Scientist: The target is a hemerythrin-like domain-containing protein from Mycobacteriaceae.

Target sequence: MVETFVHSTDDVVEFLRGQHNQIKDMFDDVVHASGSPARERAFVELRQLLAVHETAEEMVVHPRARRDIDGGDIIVDARLLEEHEAKEQLAALEDMDIDSQEFMDALIVFKATVVDHAEREETPRSSTGSSATSPQMS

Starting minibinder: DDELEDAIEESLLELLKLLQKMLEKIQSGGSDSEAFEKAFREFRKKMREVAEEFKDDEEFRDFILRGIDFFDFFFRPIFRRR

Modelled complex:
């Protein structure tokens, strides 16, 4: 089912929305892992999914939003700042003891950052934006 | 102009197919660094080819190059632990 080729950028947007539940589940896997090796593996897998997910947004969703949505540059710039914050939080988590309360507290904050970001990515993306009148083209 | 947009979209779809292959490895629990490293190198190589192909569209080229940097950041610690 996910082996089929992506046929359009609209397919990617729907795919990315489906990944938001997977991301939430993977955070739960880190929280509930039985022991340090299992938690590290779950955390590596979460990082890998986030990297792929965010790369796809930058490559597909953000250029379309800049082009097709009125005020899209401002919206995308805000999303990029959120990604920068998430990257800093992730780097901090990597320096923590994965069995510590400090890690768990920071992980909860990181989850909130990622989930709020994902919800903002869904909200501005309602359509290609475009029964609007064209700019002048002579 | 429309021809350029179509070419960009085709290149983006090819990149997304490679990302989909990487996601399949994550979802199957196969995050072995050797297999993932190969998929990573294939994707990174393709991104550089797209950036070169569209070097005259500075906004698109810059988005692709920023994507490479973002991708390298997230996957760098995996290779360091080896």
């Amino acid at each position: 089912m996910v082996e089929t080729f992506v046929h359009s950028t609209d397919d990617v947007v729907e795919f990315l929305r489906g990944q938001h539940n997977q991301i939430k589940d993977m955070f739960d896997d880190v929280v509930h892992a039985s022991g340090s090796p299992a938690r590290e593996r779950a955390f590596v897998e979460l990082r890998q999914l986030l990297a792929v997910h965010e790369t796809a947004e930058e490559m597909v969703v953000h250029p379309r939003a800049r082009r097709d949505i009125d005020g899209g540059d401002i919206i995308v710039d805000a999303r990029l700042l959120e990604e920068h914050e998430a990257k800093e939080q992730l780097a901090a988590l990597e320096d923590m003891d994965i069995d510590s309360q400090e890690f768990m507290d920071a992980l909860i904050v990181f989850k909130a950052t990622v989930v709020d970001h994902a919800e903002r990515e869904e909200t501005p993306r309602s359509s290609t934006g475009s029964s609007a009148t064209s700019p002048q083209m002579s | 102009d429309d021809e350029l947009e179509d070419a960009i979209e085709e290149s983006l779809l090819e990149l997304l197919k490679l990302l989909q292959k990487m996601l399949e490895k994550i979802q199957s629990g196969g995050s072995d660094s050797e297999a993932f490293e190969k998929a990573f190198r294939e994707f990174r190589k393709k991104m550089r080819e797209v950036a070169e192909e569209f070097k005259d569209d500075e906004e698109f080229r810059d988005f692709i190059l920023r994507g490479i940097d973002f991708f390298d950041f997230f996957f760098r610690p995996i290779f360091r632990r080896r």

Every structure here, and every gain, loss or lack of change, is computed rather than measured.

What does G67A do in the binder's third helix?

Colleague: It is predicted to be neutral. Glycine only grazes the target's E58, and alanine adds little more than a brush with T55 and M59. Small contact gains and losses elsewhere make no net difference, so the starting design remains the parent.

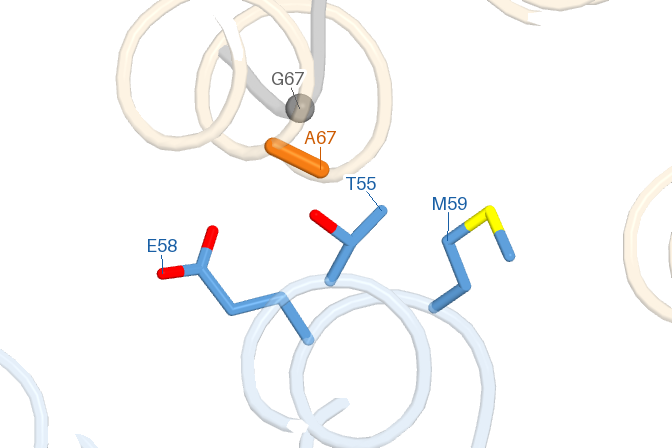
G67A near target T55, E58 and M59, with the old side chain in gray, the new one in orange and target residues in blue. These views use one predicted model apiece and draw its polar contacts as dashes; the discussion ignores those that don't recur across predictions.

Scientist: And F71W/F73H, on the same helix?

Colleague: The calculation disfavors the pair, and it is dropped. In the parent, F71 rests on the target's T55 and F73 on its K87. The mutant has no reliable modelled pose, so its contacts are unknown, and neither mutation can be blamed alone.

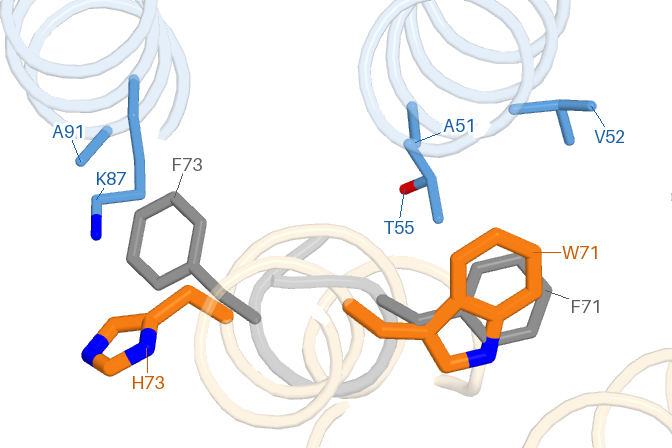
F71W/F73H with target A51, V52, T55, K87 and A91.

Scientist: What about Q27G/F74W?

Colleague: This mutant is expected to be a stronger binder and becomes the parent. In the loop after the first helix, glycine gives up a hydrogen bond to the target's Q22 and just skims E45. In the third helix, tryptophan keeps phenylalanine's contacts with target A51 and L90 and also reaches L50, E54, A86 and F110. The larger ring plausibly covers this mostly nonpolar patch better, but the two mutations come together, so the credit can't be divided.

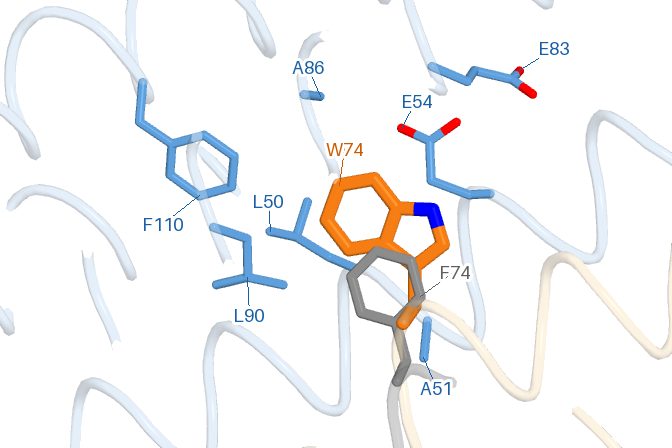
F74W with target L50, A51, E54, A86, L90 and F110.

Scientist: How does K21R fare in the first helix?

Colleague: Computed binding holds steady. Both side chains are positively charged, and neither makes a lasting contact with the target. The parent keeps lysine.

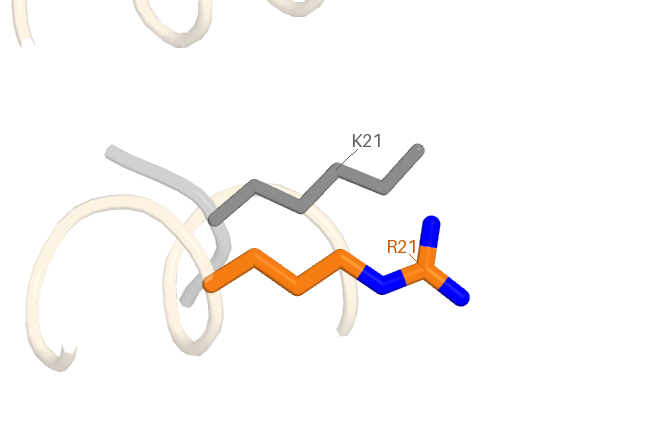
K21R, with no target residue close enough to draw.

Scientist: And L12N, earlier in that helix?

Colleague: It is predicted to be deleterious, so leucine stays. L12 lies against the target's M59, which asparagine hardly reaches. A polar amide is probably a poor partner for that greasy methionine side chain.

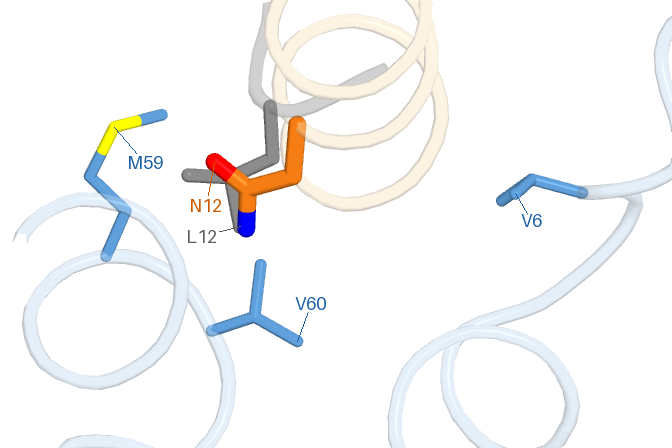
L12N with target V6, M59 and V60.

Scientist: What happens with F36W in the second helix?

Colleague: The score rates it about level with the parent. Tryptophan retains the contact with target Q48 and extends to V52, while the binder's L13 gains target V6 and its M47 loses target M59. A bigger ring seems tolerated without adding anything, and it isn't kept.

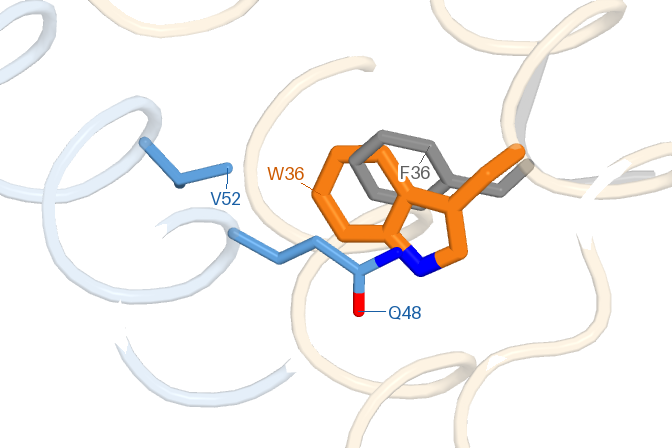
F36W with target Q48 and V52.

Scientist: Back on the third helix, what about F73Y?

Colleague: The predicted effect is neutral. Tyrosine leans on the target's K87 as phenylalanine does and adds a hydrogen bond to its backbone, while binder M47 loses target M59. A new hydrogen bond need not pay, perhaps because the groups involved must give up bonds to water. The parent is unchanged.

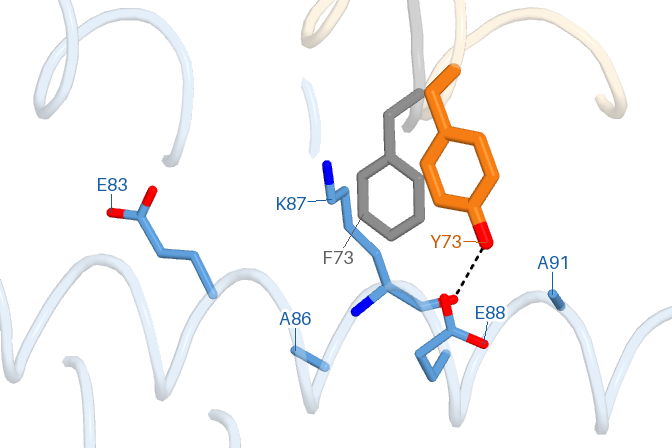
F73Y with target E83, A86, K87, E88 and A91.

Scientist: And S31A, at the start of the second helix?

Colleague: The calculation is indifferent to it. Neither serine nor alanine engages the target consistently, and serine stays.

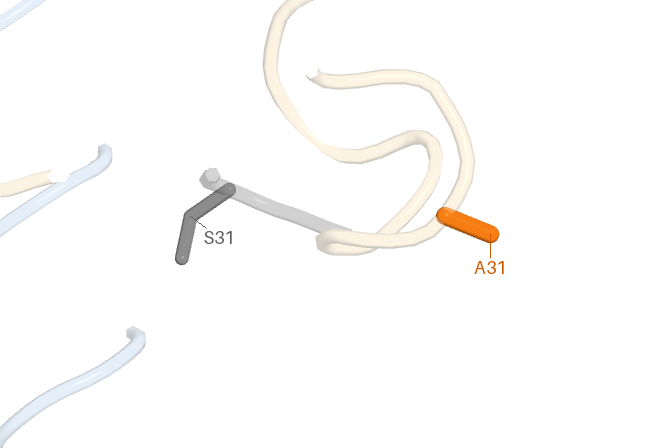
S31A, with the old binder laid onto the new pose and no target residue near enough to draw.

Scientist: What does F71V do in the third helix?

Colleague: Computed binding goes up sharply, and this mutant becomes the parent. Phenylalanine touches target A51 and T55, whereas valine touches only T55, but the whole binder shifts. Its F36 and F75 now reach target V52, and its L16 reaches target M59, although M47 lets go of M59 and W74 of L90. My inference is that the bulky ring keeps the binder from settling against the target's helix. That would also fit the mutant containing F71W, though that one carries a second mutation.

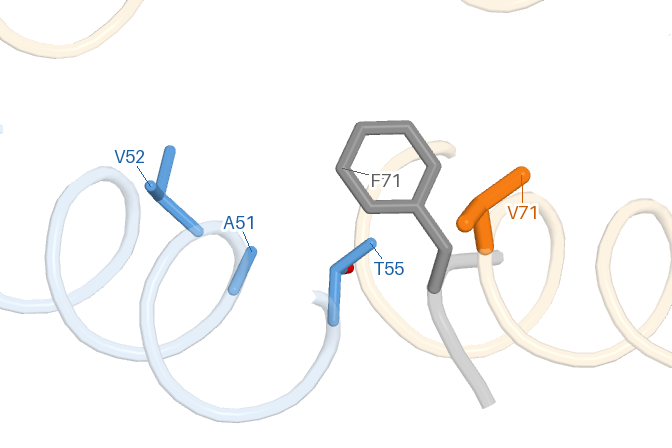
F71V with target A51, V52 and T55.

Scientist: With that parent, how does F36M do?

Colleague: It is expected to be a much weaker binder and is discarded. F36 now spans target Q48 and V52, but methionine holds only Q48. The binder's L16 and F43 also lose target M59, and W74 loses target K87. Since tryptophan is tolerated here in the earlier parent, a broad, rigid ring may brace the interface as a flexible chain cannot.

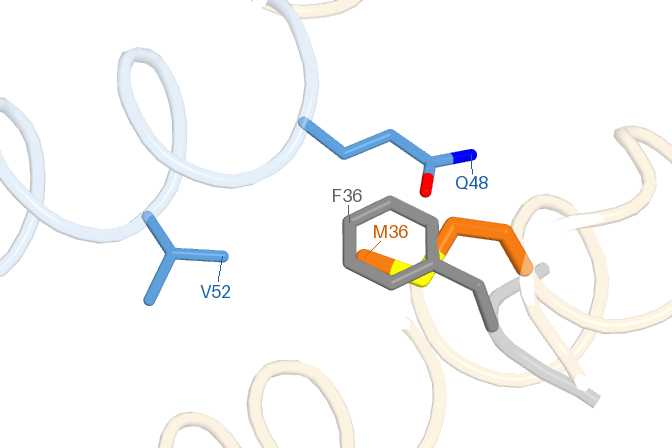
F36M with target Q48 and V52.

Scientist: What about G67A on this parent?

Colleague: This time it is inferior by the score, so glycine remains. Neither residue has a stable contact with the target, and the contacts offer no explanation. A mutation that is neutral in one parent need not be neutral in another.

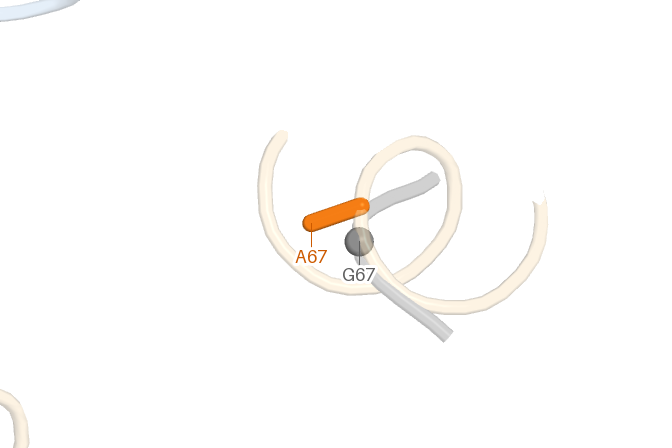
G67A, with no target residue within drawing range.

Scientist: And F63Q, also in the third helix?

Colleague: The calculation strongly disfavors it, and the parent stands. The binder's F63 covers target M59 and P63, while glutamine keeps only the proline. Binder L12 and M47 pick up M59, but F36, F70 and W74 lose target V52, E58 and E54, respectively. Methionine and proline both pair well with an aromatic face, which a polar amide probably cannot replace.

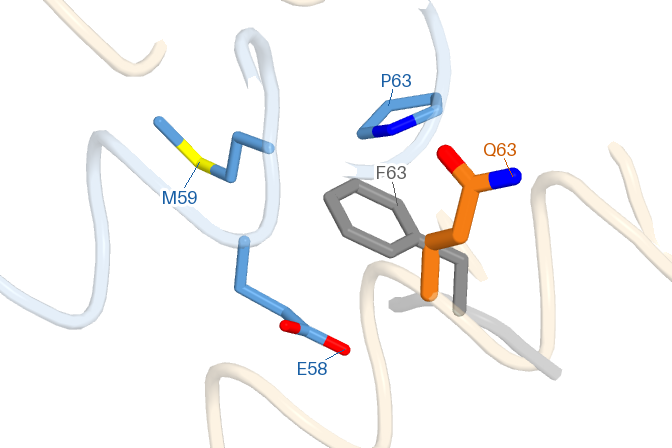
F63Q with target E58, M59 and P63, the old binder laid onto the new pose.

Scientist: How about F73W?

Colleague: It is predicted to be beneficial and is carried into the parent. Tryptophan keeps the packing against target K87, adds H84 and makes a backbone hydrogen bond with K87. Tyrosine also forms a hydrogen bond there without any gain, albeit in an earlier parent, so the wider ring's reach to H84 is the likelier reason.

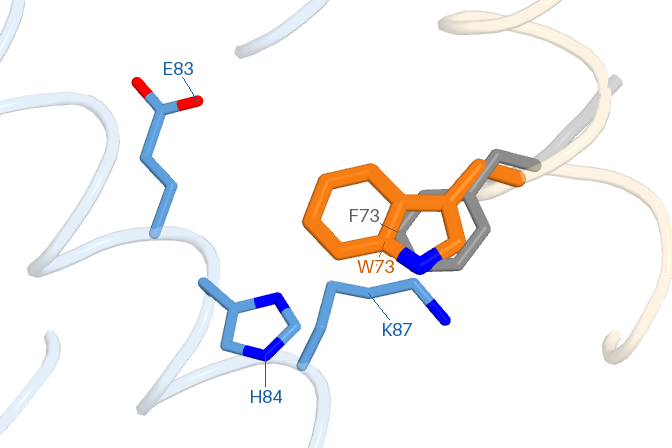
F73W with target E83, H84 and K87.

Scientist: What does F70V do, one helical turn away?

Colleague: Computed binding drops steeply, so phenylalanine is retained. Its ring lies on target E54 and E58, presumably along the nonpolar stems of those glutamates, whereas valine merely brushes E58 and K87. Other contacts rearrange, with binder W73 trading target H84 for L90 and binder L23 trading V52 for Q19. Valine seems too short here, though the same substitution is favored next door at 71.

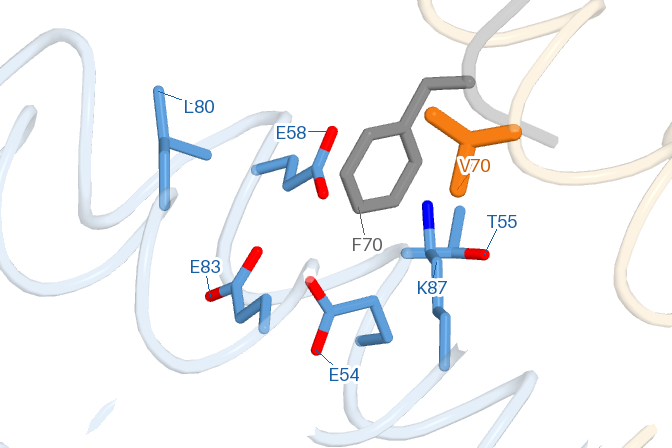
F70V with target E54, T55, E58, E83 and K87.

Scientist: And Q20E/F63Q, in the first and third helices?

Colleague: This mutant is expected to be a weaker binder and is set aside. Glutamate keeps glutamine's contact with target F5, adds F15 and hydrogen-bonds to the backbone of V6. Binder Q63 still touches target P63, but swaps packing on M59 for a hydrogen bond to its backbone. Binder W73 loses both H84 and its hydrogen bond with K87. The decline is milder than for F63Q alone, but the parents differ, so Q20E can't be credited with softening it.

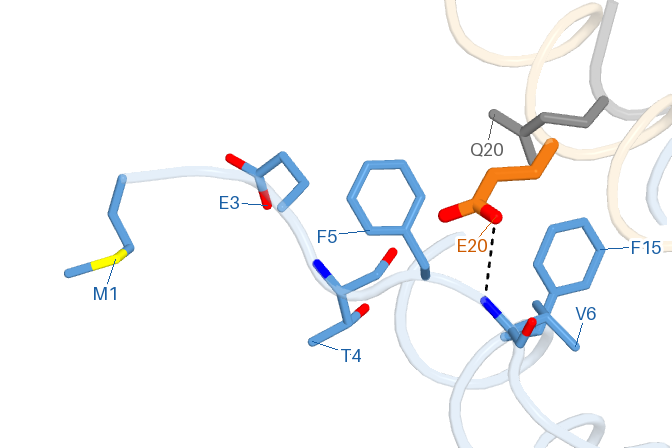
Q20E with target E3, F5, V6 and F15.

Scientist: What about I26T, in the loop after the first helix?

Colleague: It is far inferior by the score, and isoleucine stays. I26 nestles against target E45, Q48 and L49, while threonine reaches only Q48. Binder W73 also loses its hydrogen bond with target K87. Both side chains are branched, so the loss probably comes from threonine being smaller and more polar.

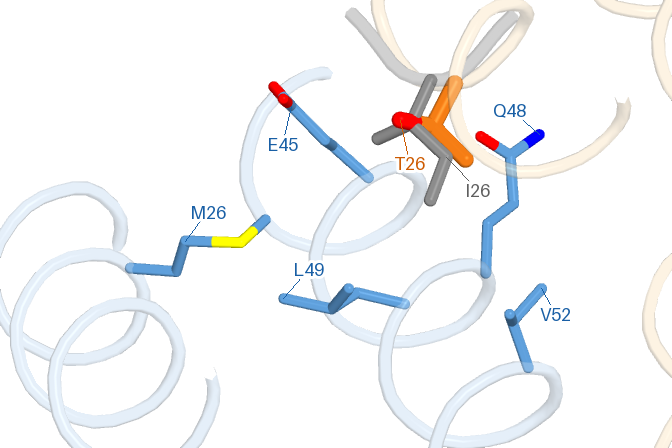
I26T with target M26, E45, Q48, L49 and V52.

Scientist: Which design comes out best overall?

Colleague: The one carrying Q27G/F71V/F73W/F74W. It is predicted to bind far better than the starting design, and its interface is modelled with confidence.

Final sequence: DDELEDAIEESLLELLKLLQKMLEKIGSGGSDSEAFEKAFREFRKKMREVAEEFKDDEEFRDFILRGIDFVDWWFRPIFRRR

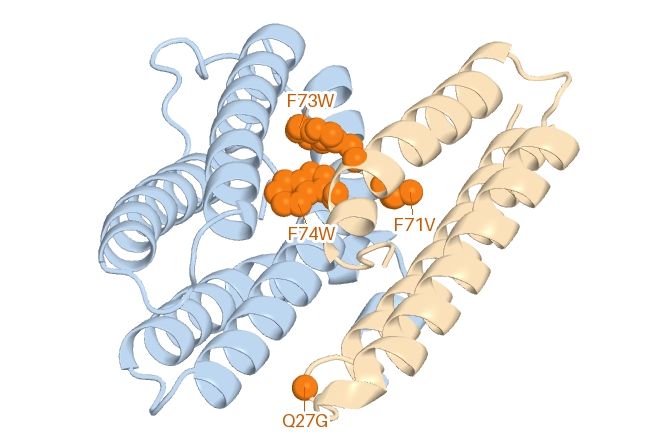
The final complex, with the target in pale blue, the binder in pale orange and the side chains that differ from the start as orange spheres.

Scientist: So what does this target want from a binder?

Colleague: The predictions favor broad nonpolar coverage of the target's helical surface from Q48 to P63, extended to H84 and K87. On the binder, that means aromatic rings at 36 against Q48 and V52, at 63 against M59 and P63, and at 70 against E54 and E58. Tryptophan is preferred at 73, and the best design also has it at 74, though that mutation is only seen together with Q27G. Position 71 does best with a compact valine over target T55, while 26 suits isoleucine and 12 suits leucine. The first helix's leucines, along with F43, F75 and I78, fill out the modelled interface, but apart from L12 their preferences are untested.

The calculations argue against bulk at binder position 71, polar residues at 12, 26 or 63, replacing the rings at 36 or 70 with smaller nonaromatic side chains, and alanine at 67 once V71 is in place. They show no benefit from conservative changes at 21 or 31, and no assured reward for an extra hydrogen bond.